# Nanobody mutants against a DUF6916 domain-containing protein

The target was a DUF6916 domain-containing protein from Saprospiraceae bacterium.

Target sequence: MNIATFQELVGQEFKVTFSEEHEYMLTLAKVLEGNPIPELELEPYTLEFIGDVDSPVYSQGSFVVNHEKLGDMTLFLIPRQPDKNGIYYDCIVS

Starting nanobody (numbered sequentially, as is the target): QVQLQESGGGLVQPGGSLRLSCAASGTGAALLIVGWYRQAPGKERELVASILPDGRTKYAESVEGRFTISRDNVKNTLYLQMNSLKPEDTAMYYCRDFIADSWGQGTQVTVSS

Backbone model:
Amino acid sequence: MNIATFQELVGQEFKVTFSEEHEYMLTLAKVLEGNPIPELELEPYTLEFIGDVDSPVYSQGSFVVNHEKLGDMTLFLIPRQPDKNGIYYDCIVS
Amino acid sequence: QVQLQESGGGLVQPGGSLRLSCAASGTGAALLIVGWYRQAPGKERELVASILPDGRTKYAESVEGRFTISRDNVKNTLYLQMNSLKPEDTAMYYCRDFIADSWGQGTQVTVSS
């Protein structure tokens, strides 16, 4: 999937299904270009999602993520230390 | 702050097998874009195998068909199954996290009669 596709969706909410009974809306806050990896012919980028500070923090894993324009995707989300603004998850796309 | 620890190396006869492990710990230890390198005495470090977040793998021609890279994201561990080992596979093997730009300390594999 092209980085520009996600850049157009910054600020929008994505529905993440952490488990059958635990769906949360996370906001796509940033799309960050990563360093190229020439050995692998990759130009990875990172999606930063932010959830409500009062939500539980889920361990890293692959989850179904939905957006109205993109449909269902399986993304590997990595939690970061929360702060006063929320709970962060990173997804690296390559 | 990602720490990588290899294990599973050792001395093995030609035709034998070994399974290397690389355990990741620390902040950001996710093993998403990762690989195995090796360095034989007097040679440059070379990429042996890599695995991507979606599970796609790549192998050096010299090991394709004999080595299998895999990952367990629950255990945060990267593996290299090495079958049909040859003397030219003798090297120090390192795991690398390309996102964290981190390397393990290496584990020695020696294939000798």

All structures and changes in binding were predicted rather than measured.

## 1. F98K

F98K made predicted binding far weaker than that of the starting design. In the binder's CDR3, F98 had packed against target I37 and L40, whereas the lysine mutant could not be placed reliably. A charged, flexible chain probably suited these hydrophobic residues poorly. The starting design remained the current lead.

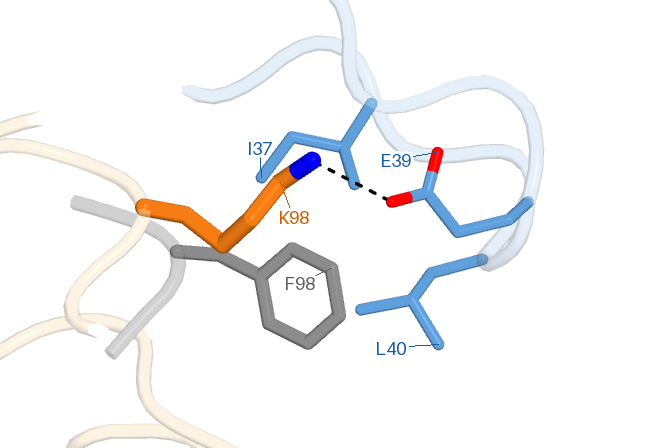
F98K beside target I37, E39 and L40, with the old side chain gray, the new one orange and target residues blue. The close-ups each come from a single predicted structure, whose polar contacts are dashed; some don't hold up in repeat predictions, and the text doesn't count them.

## 2. F98W

The computed verdict on F98W was improved binding. Tryptophan kept the packing on target I37 and L40, and also packed against and hydrogen-bonded to target E39. A larger ring with an NH donor apparently outweighed the loss of binder R96's salt bridge to E39. This mutant became the current lead.

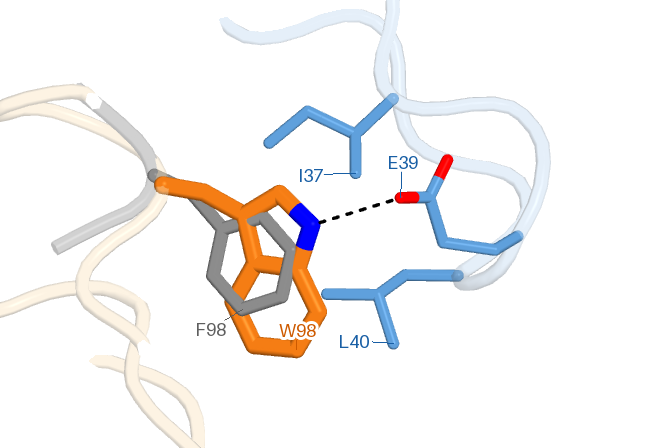
F98W with target I37, E39 and L40.

## 3. A29V

The predicted effect of A29V on binding was neutral. This CDR1 alanine only grazed target Q60, and valine made no lasting contact, so the extra bulk seemed to have nothing to rest against. The mutation was not kept.

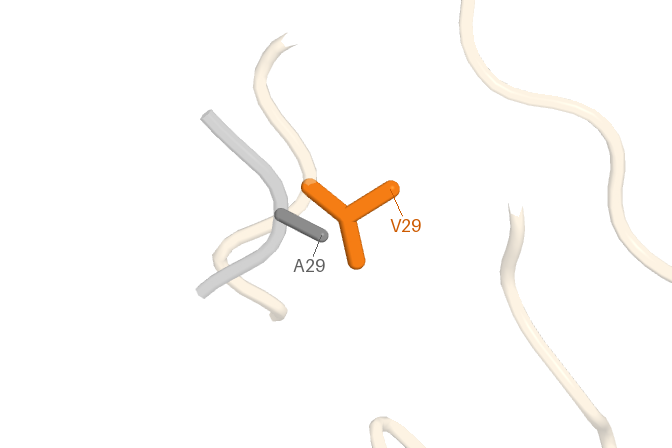
A29V, with no target residue close enough to be drawn.

## 4. K58E

The modelled interface after K58E was plausibly as stable as before. K58, in CDR2, only brushed target E41, and glutamate held no steady contact. Tolerance of a charge reversal suggested that this pairing mattered little. The current lead kept K58.

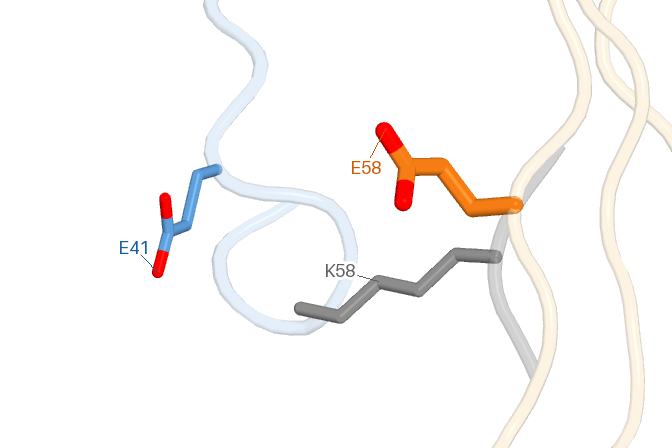
K58E near target E41.

## 5. R56S

With R56S, the binder was predicted to bind about as before. The CDR2 arginine had only a marginal contact with target S94, and the shorter serine engaged nothing consistently, so little seemed to be lost. R56 stayed.

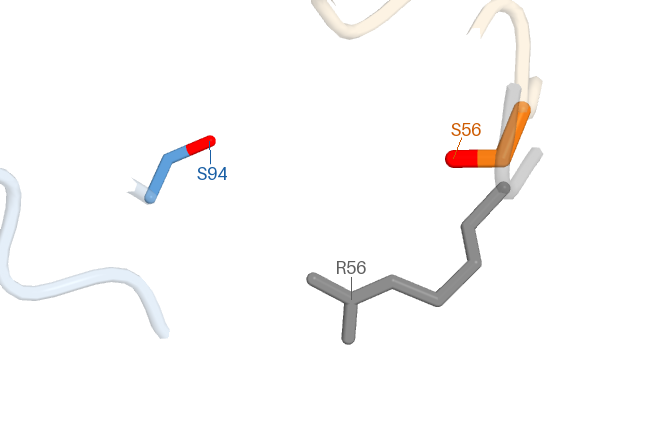
R56S near target S94.

## 6. K58Y

K58Y made computed binding no different to speak of. Tyrosine found no stable partner in place of the lysine's faint contact with target E41. The binder's framework Y37 lost its hydrogen bond to target E39, with no evident cost. The current lead was unchanged.

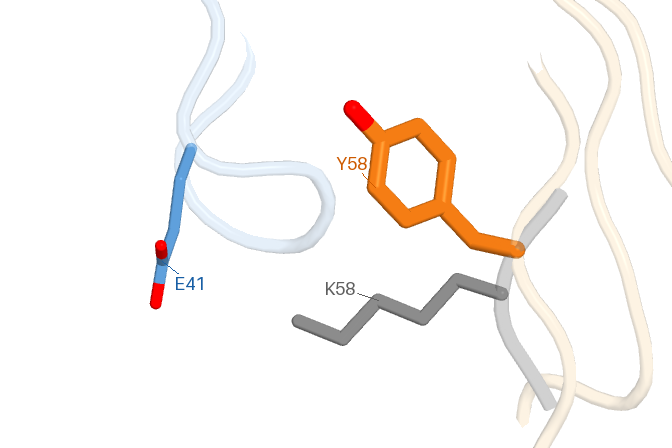
K58Y near target E41.

## 7. P53E

The predicted verdict on P53E was greatly improved binding. The CDR2 proline had hardly reached target S94. Glutamate packed on target V93 and S94 and hydrogen-bonded to both the backbone and side chain of S94, while binder R56 also gained a hydrogen bond to that serine. A longer, polar side chain seemed to anchor the loop there. The mutant, carrying W98 and E53, became the current lead.

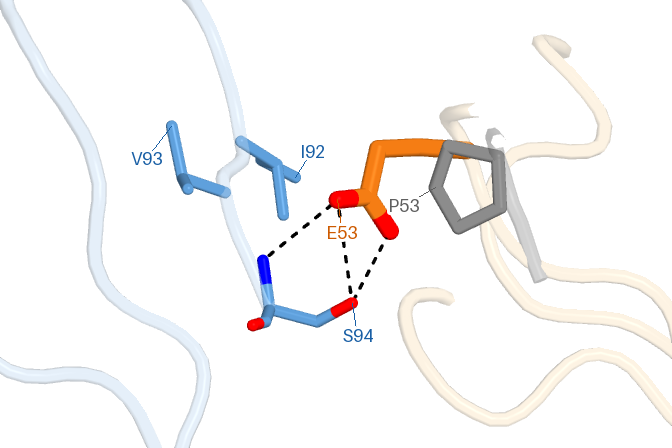
P53E with target I92, V93 and S94.

## 8. I99W

The modelled effect of I99W on binding was negative. In CDR3, I99 packed on target I92. Tryptophan kept that contact and reached target P44, but binder E53 stopped packing on target V93. The bulky ring may have shifted the fit across the interface. I99 was retained.

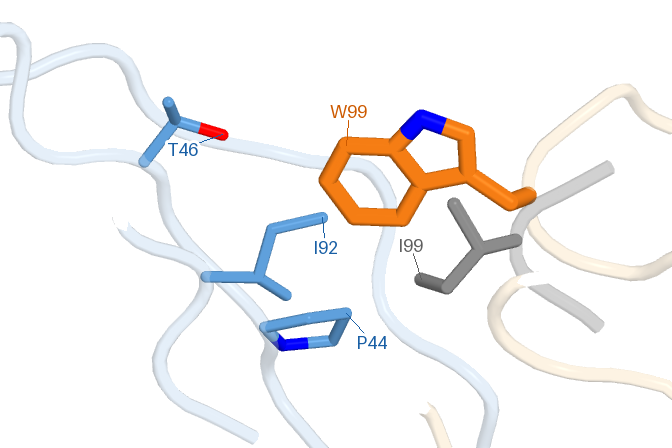
I99W with target P44, T46 and I92.

## 9. A30Y

The computed interface after A30Y was plausibly more stable. In the current lead, this CDR1 alanine only skimmed target Q60, F76 and I78, whereas tyrosine packed against them all. The ring probably covered a largely hydrophobic patch that a methyl group left open. This mutant became the current lead, with Y30 joining E53 and W98.

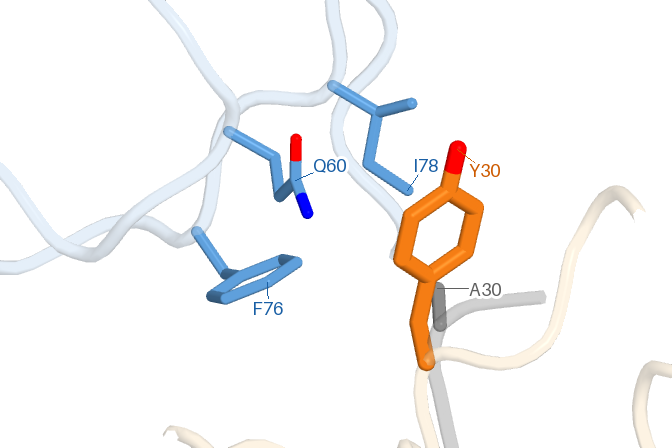
A30Y with target Q60, F76 and I78.

## 10. Y30I

With Y30I, the binder was expected to bind less avidly. Isoleucine packed on target Q60, F76 and I78 just as tyrosine had, so the contacts alone did not explain the drop. A branched chain may have matched the patch less well than a flat ring. Y30 stayed.

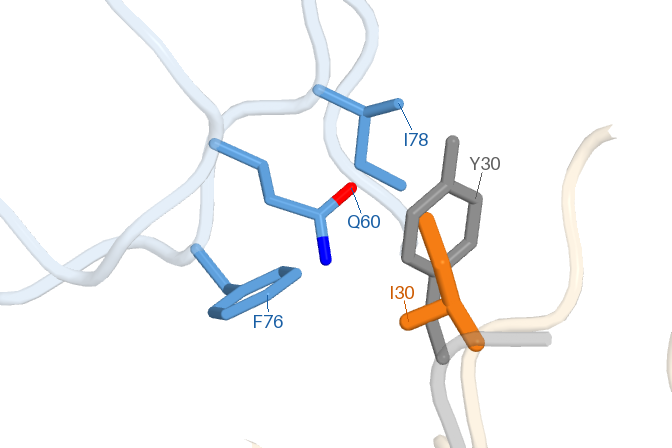
Y30I with target Q60, F76 and I78.

## 11. L32Y

L32Y made predicted binding much weaker. The CDR1 leucine packed on target F76 and I92. Tyrosine kept these, added target I78 and hydrogen-bonded to the backbone of target D90. Binder I33 and N73 also gained packing on target L42 and F76, respectively, but binder Y30 lost its contact with F76. The added contacts may have reflected a crowded, rearranged fit. L32 was retained.

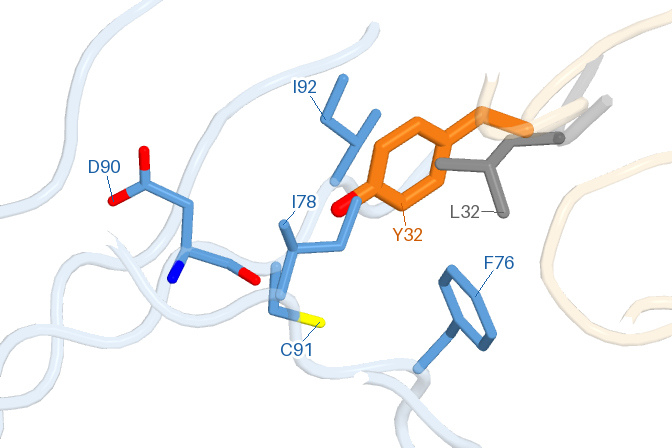
L32Y with target F76, I78, D90, C91 and I92.

## 12. W98L

The modelled verdict on W98L was reduced binding. Leucine still packed on target I37, E39 and L40 but could not hydrogen-bond to E39. Binder R96 regained its salt bridge to E39, which apparently did not make up for the missing ring and its donor. The current lead kept W98.

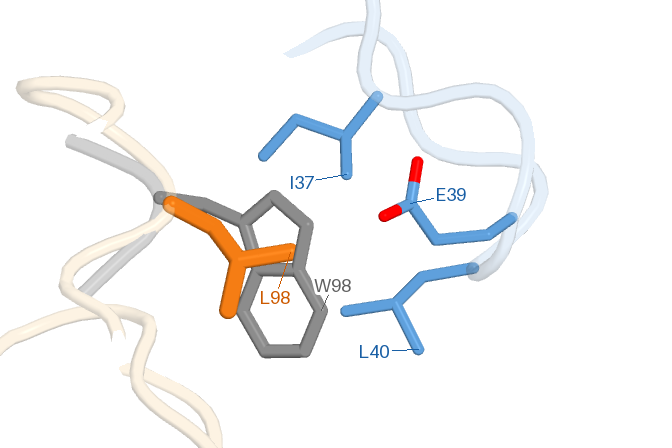
W98L with target I37, E39 and L40.

## 13. Y30L

The computed effect of Y30L on binding was negative. Leucine packed only on target I78, giving up tyrosine's contacts with target Q60 and F76. As with isoleucine, hydrophobic character alone seemed insufficient here. The mutation was dropped.

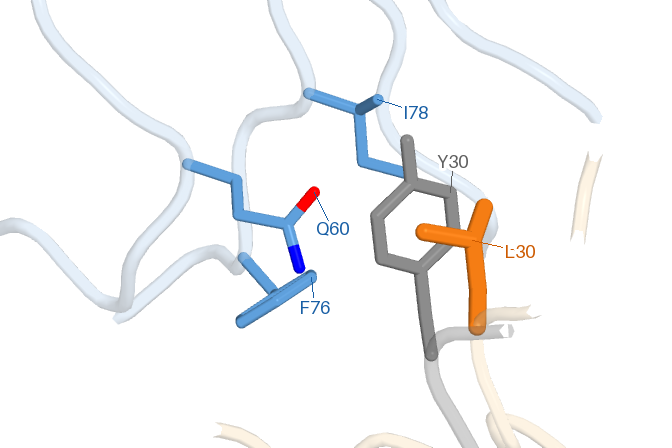
Y30L with target Q60, F76 and I78.

## 14. I33E

The predicted interface after I33E was plausibly far less stable. In CDR1, I33 packed on target I37 and P44. Glutamate kept I37, lost P44 and hydrogen-bonded to target S94, while binder E53 lost its bonds to S94 and its packing on target V93. The new carboxylate probably displaced E53 while bringing charge into a hydrophobic site. I33 stayed.

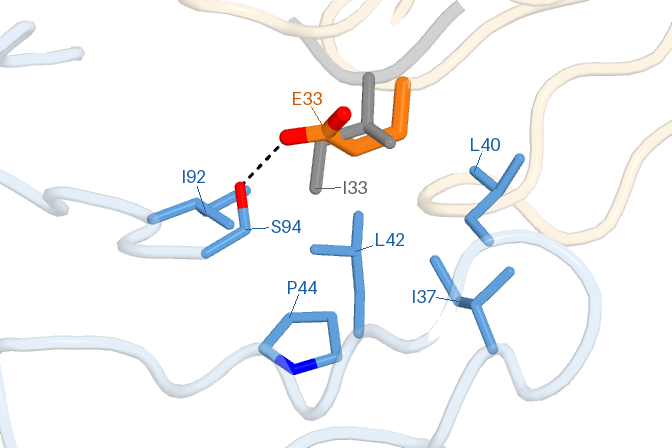
I33E with target I37, L40, L42, P44, I92 and S94.

## 15. W98E

With W98E, the binder was predicted to bind less avidly. Glutamate packed on target I37 and L40, but replaced the hydrogen bond to target E39 with a nearby like charge. Elsewhere, binder Y37 packed on E39, binder L47 packed on L40 and binder R96 recovered its salt bridge. Repulsion and loss of the ring likely outweighed these gains. W98 was retained.

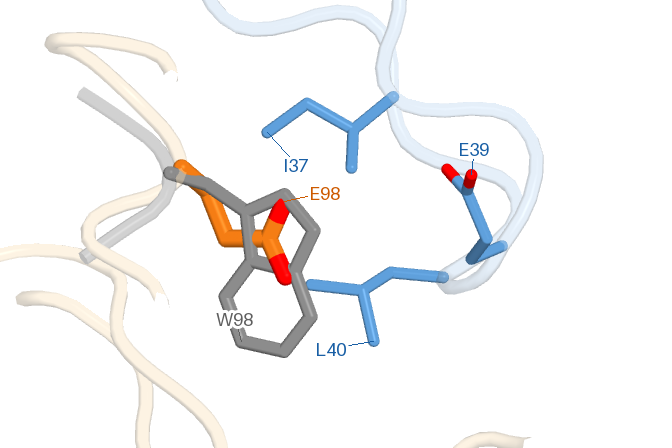
W98E with target I37, E39 and L40.

## 16. Y30F

Y30F left modelled binding about the same. Phenylalanine packed on target Q60, F76 and I78, as tyrosine did. Alongside the aliphatic mutants, this suggested that the ring mattered and the hydroxyl added little. The current lead kept Y30.

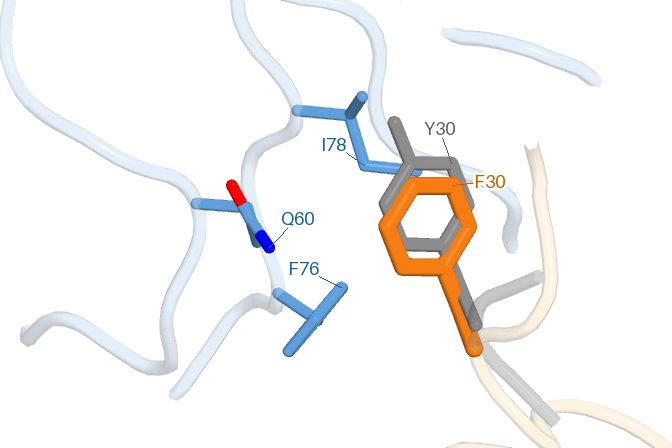
Y30F with target Q60, F76 and I78.

## What the predictions favored

The best design carried A30Y, P53E and F98W. It was predicted to bind far better than the starting nanobody, with a confidently modelled interface.

Final sequence: QVQLQESGGGLVQPGGSLRLSCAASGTGAYLLIVGWYRQAPGKERELVASILEDGRTKYAESVEGRFTISRDNVKNTLYLQMNSLKPEDTAMYYCRDWIADSWGQGTQVTVSS

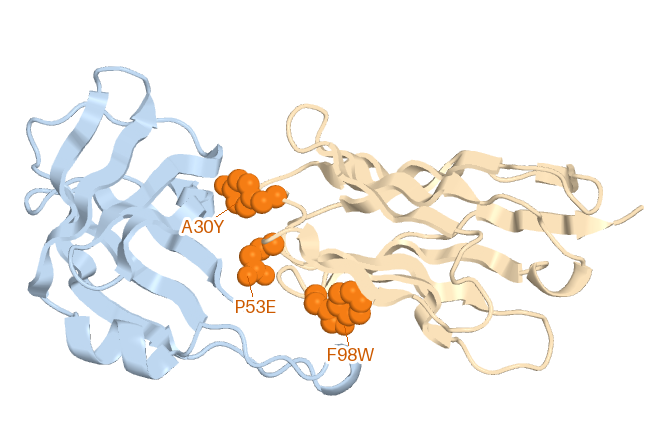
The whole final complex, with the target pale blue, the binder pale orange and side chains that differ from the start as orange spheres.

The predictions favored an aromatic ring, tyrosine or phenylalanine, at binder position 30 against target Q60, F76 and I78. At binder position 98 they favored tryptophan, which covered target I37 and L40 while donating a hydrogen bond to E39. At binder position 53 they favored glutamate, packed on target V93 and hydrogen-bonded to S94.

Medium-sized aliphatic residues supported these anchors: binder L32 on target F76 and I92, binder I33 on target I37 and P44, and binder I99 on target I92. Binder L52 packed on target L42 and binder Y37 hydrogen-bonded to target E39, though neither was mutated. The mutations tried at binder positions 29, 56 and 58 made little predicted difference, although R56 was tested only before it bonded to target S94.

The changes to avoid in the binder, by these predictions, were the charged residues tried at 33 and 98, the bulky rings tried at 32 and 99, and aliphatic replacements for the rings at 30 and 98. Added contacts were a poor guide when they came at the expense of an existing anchor.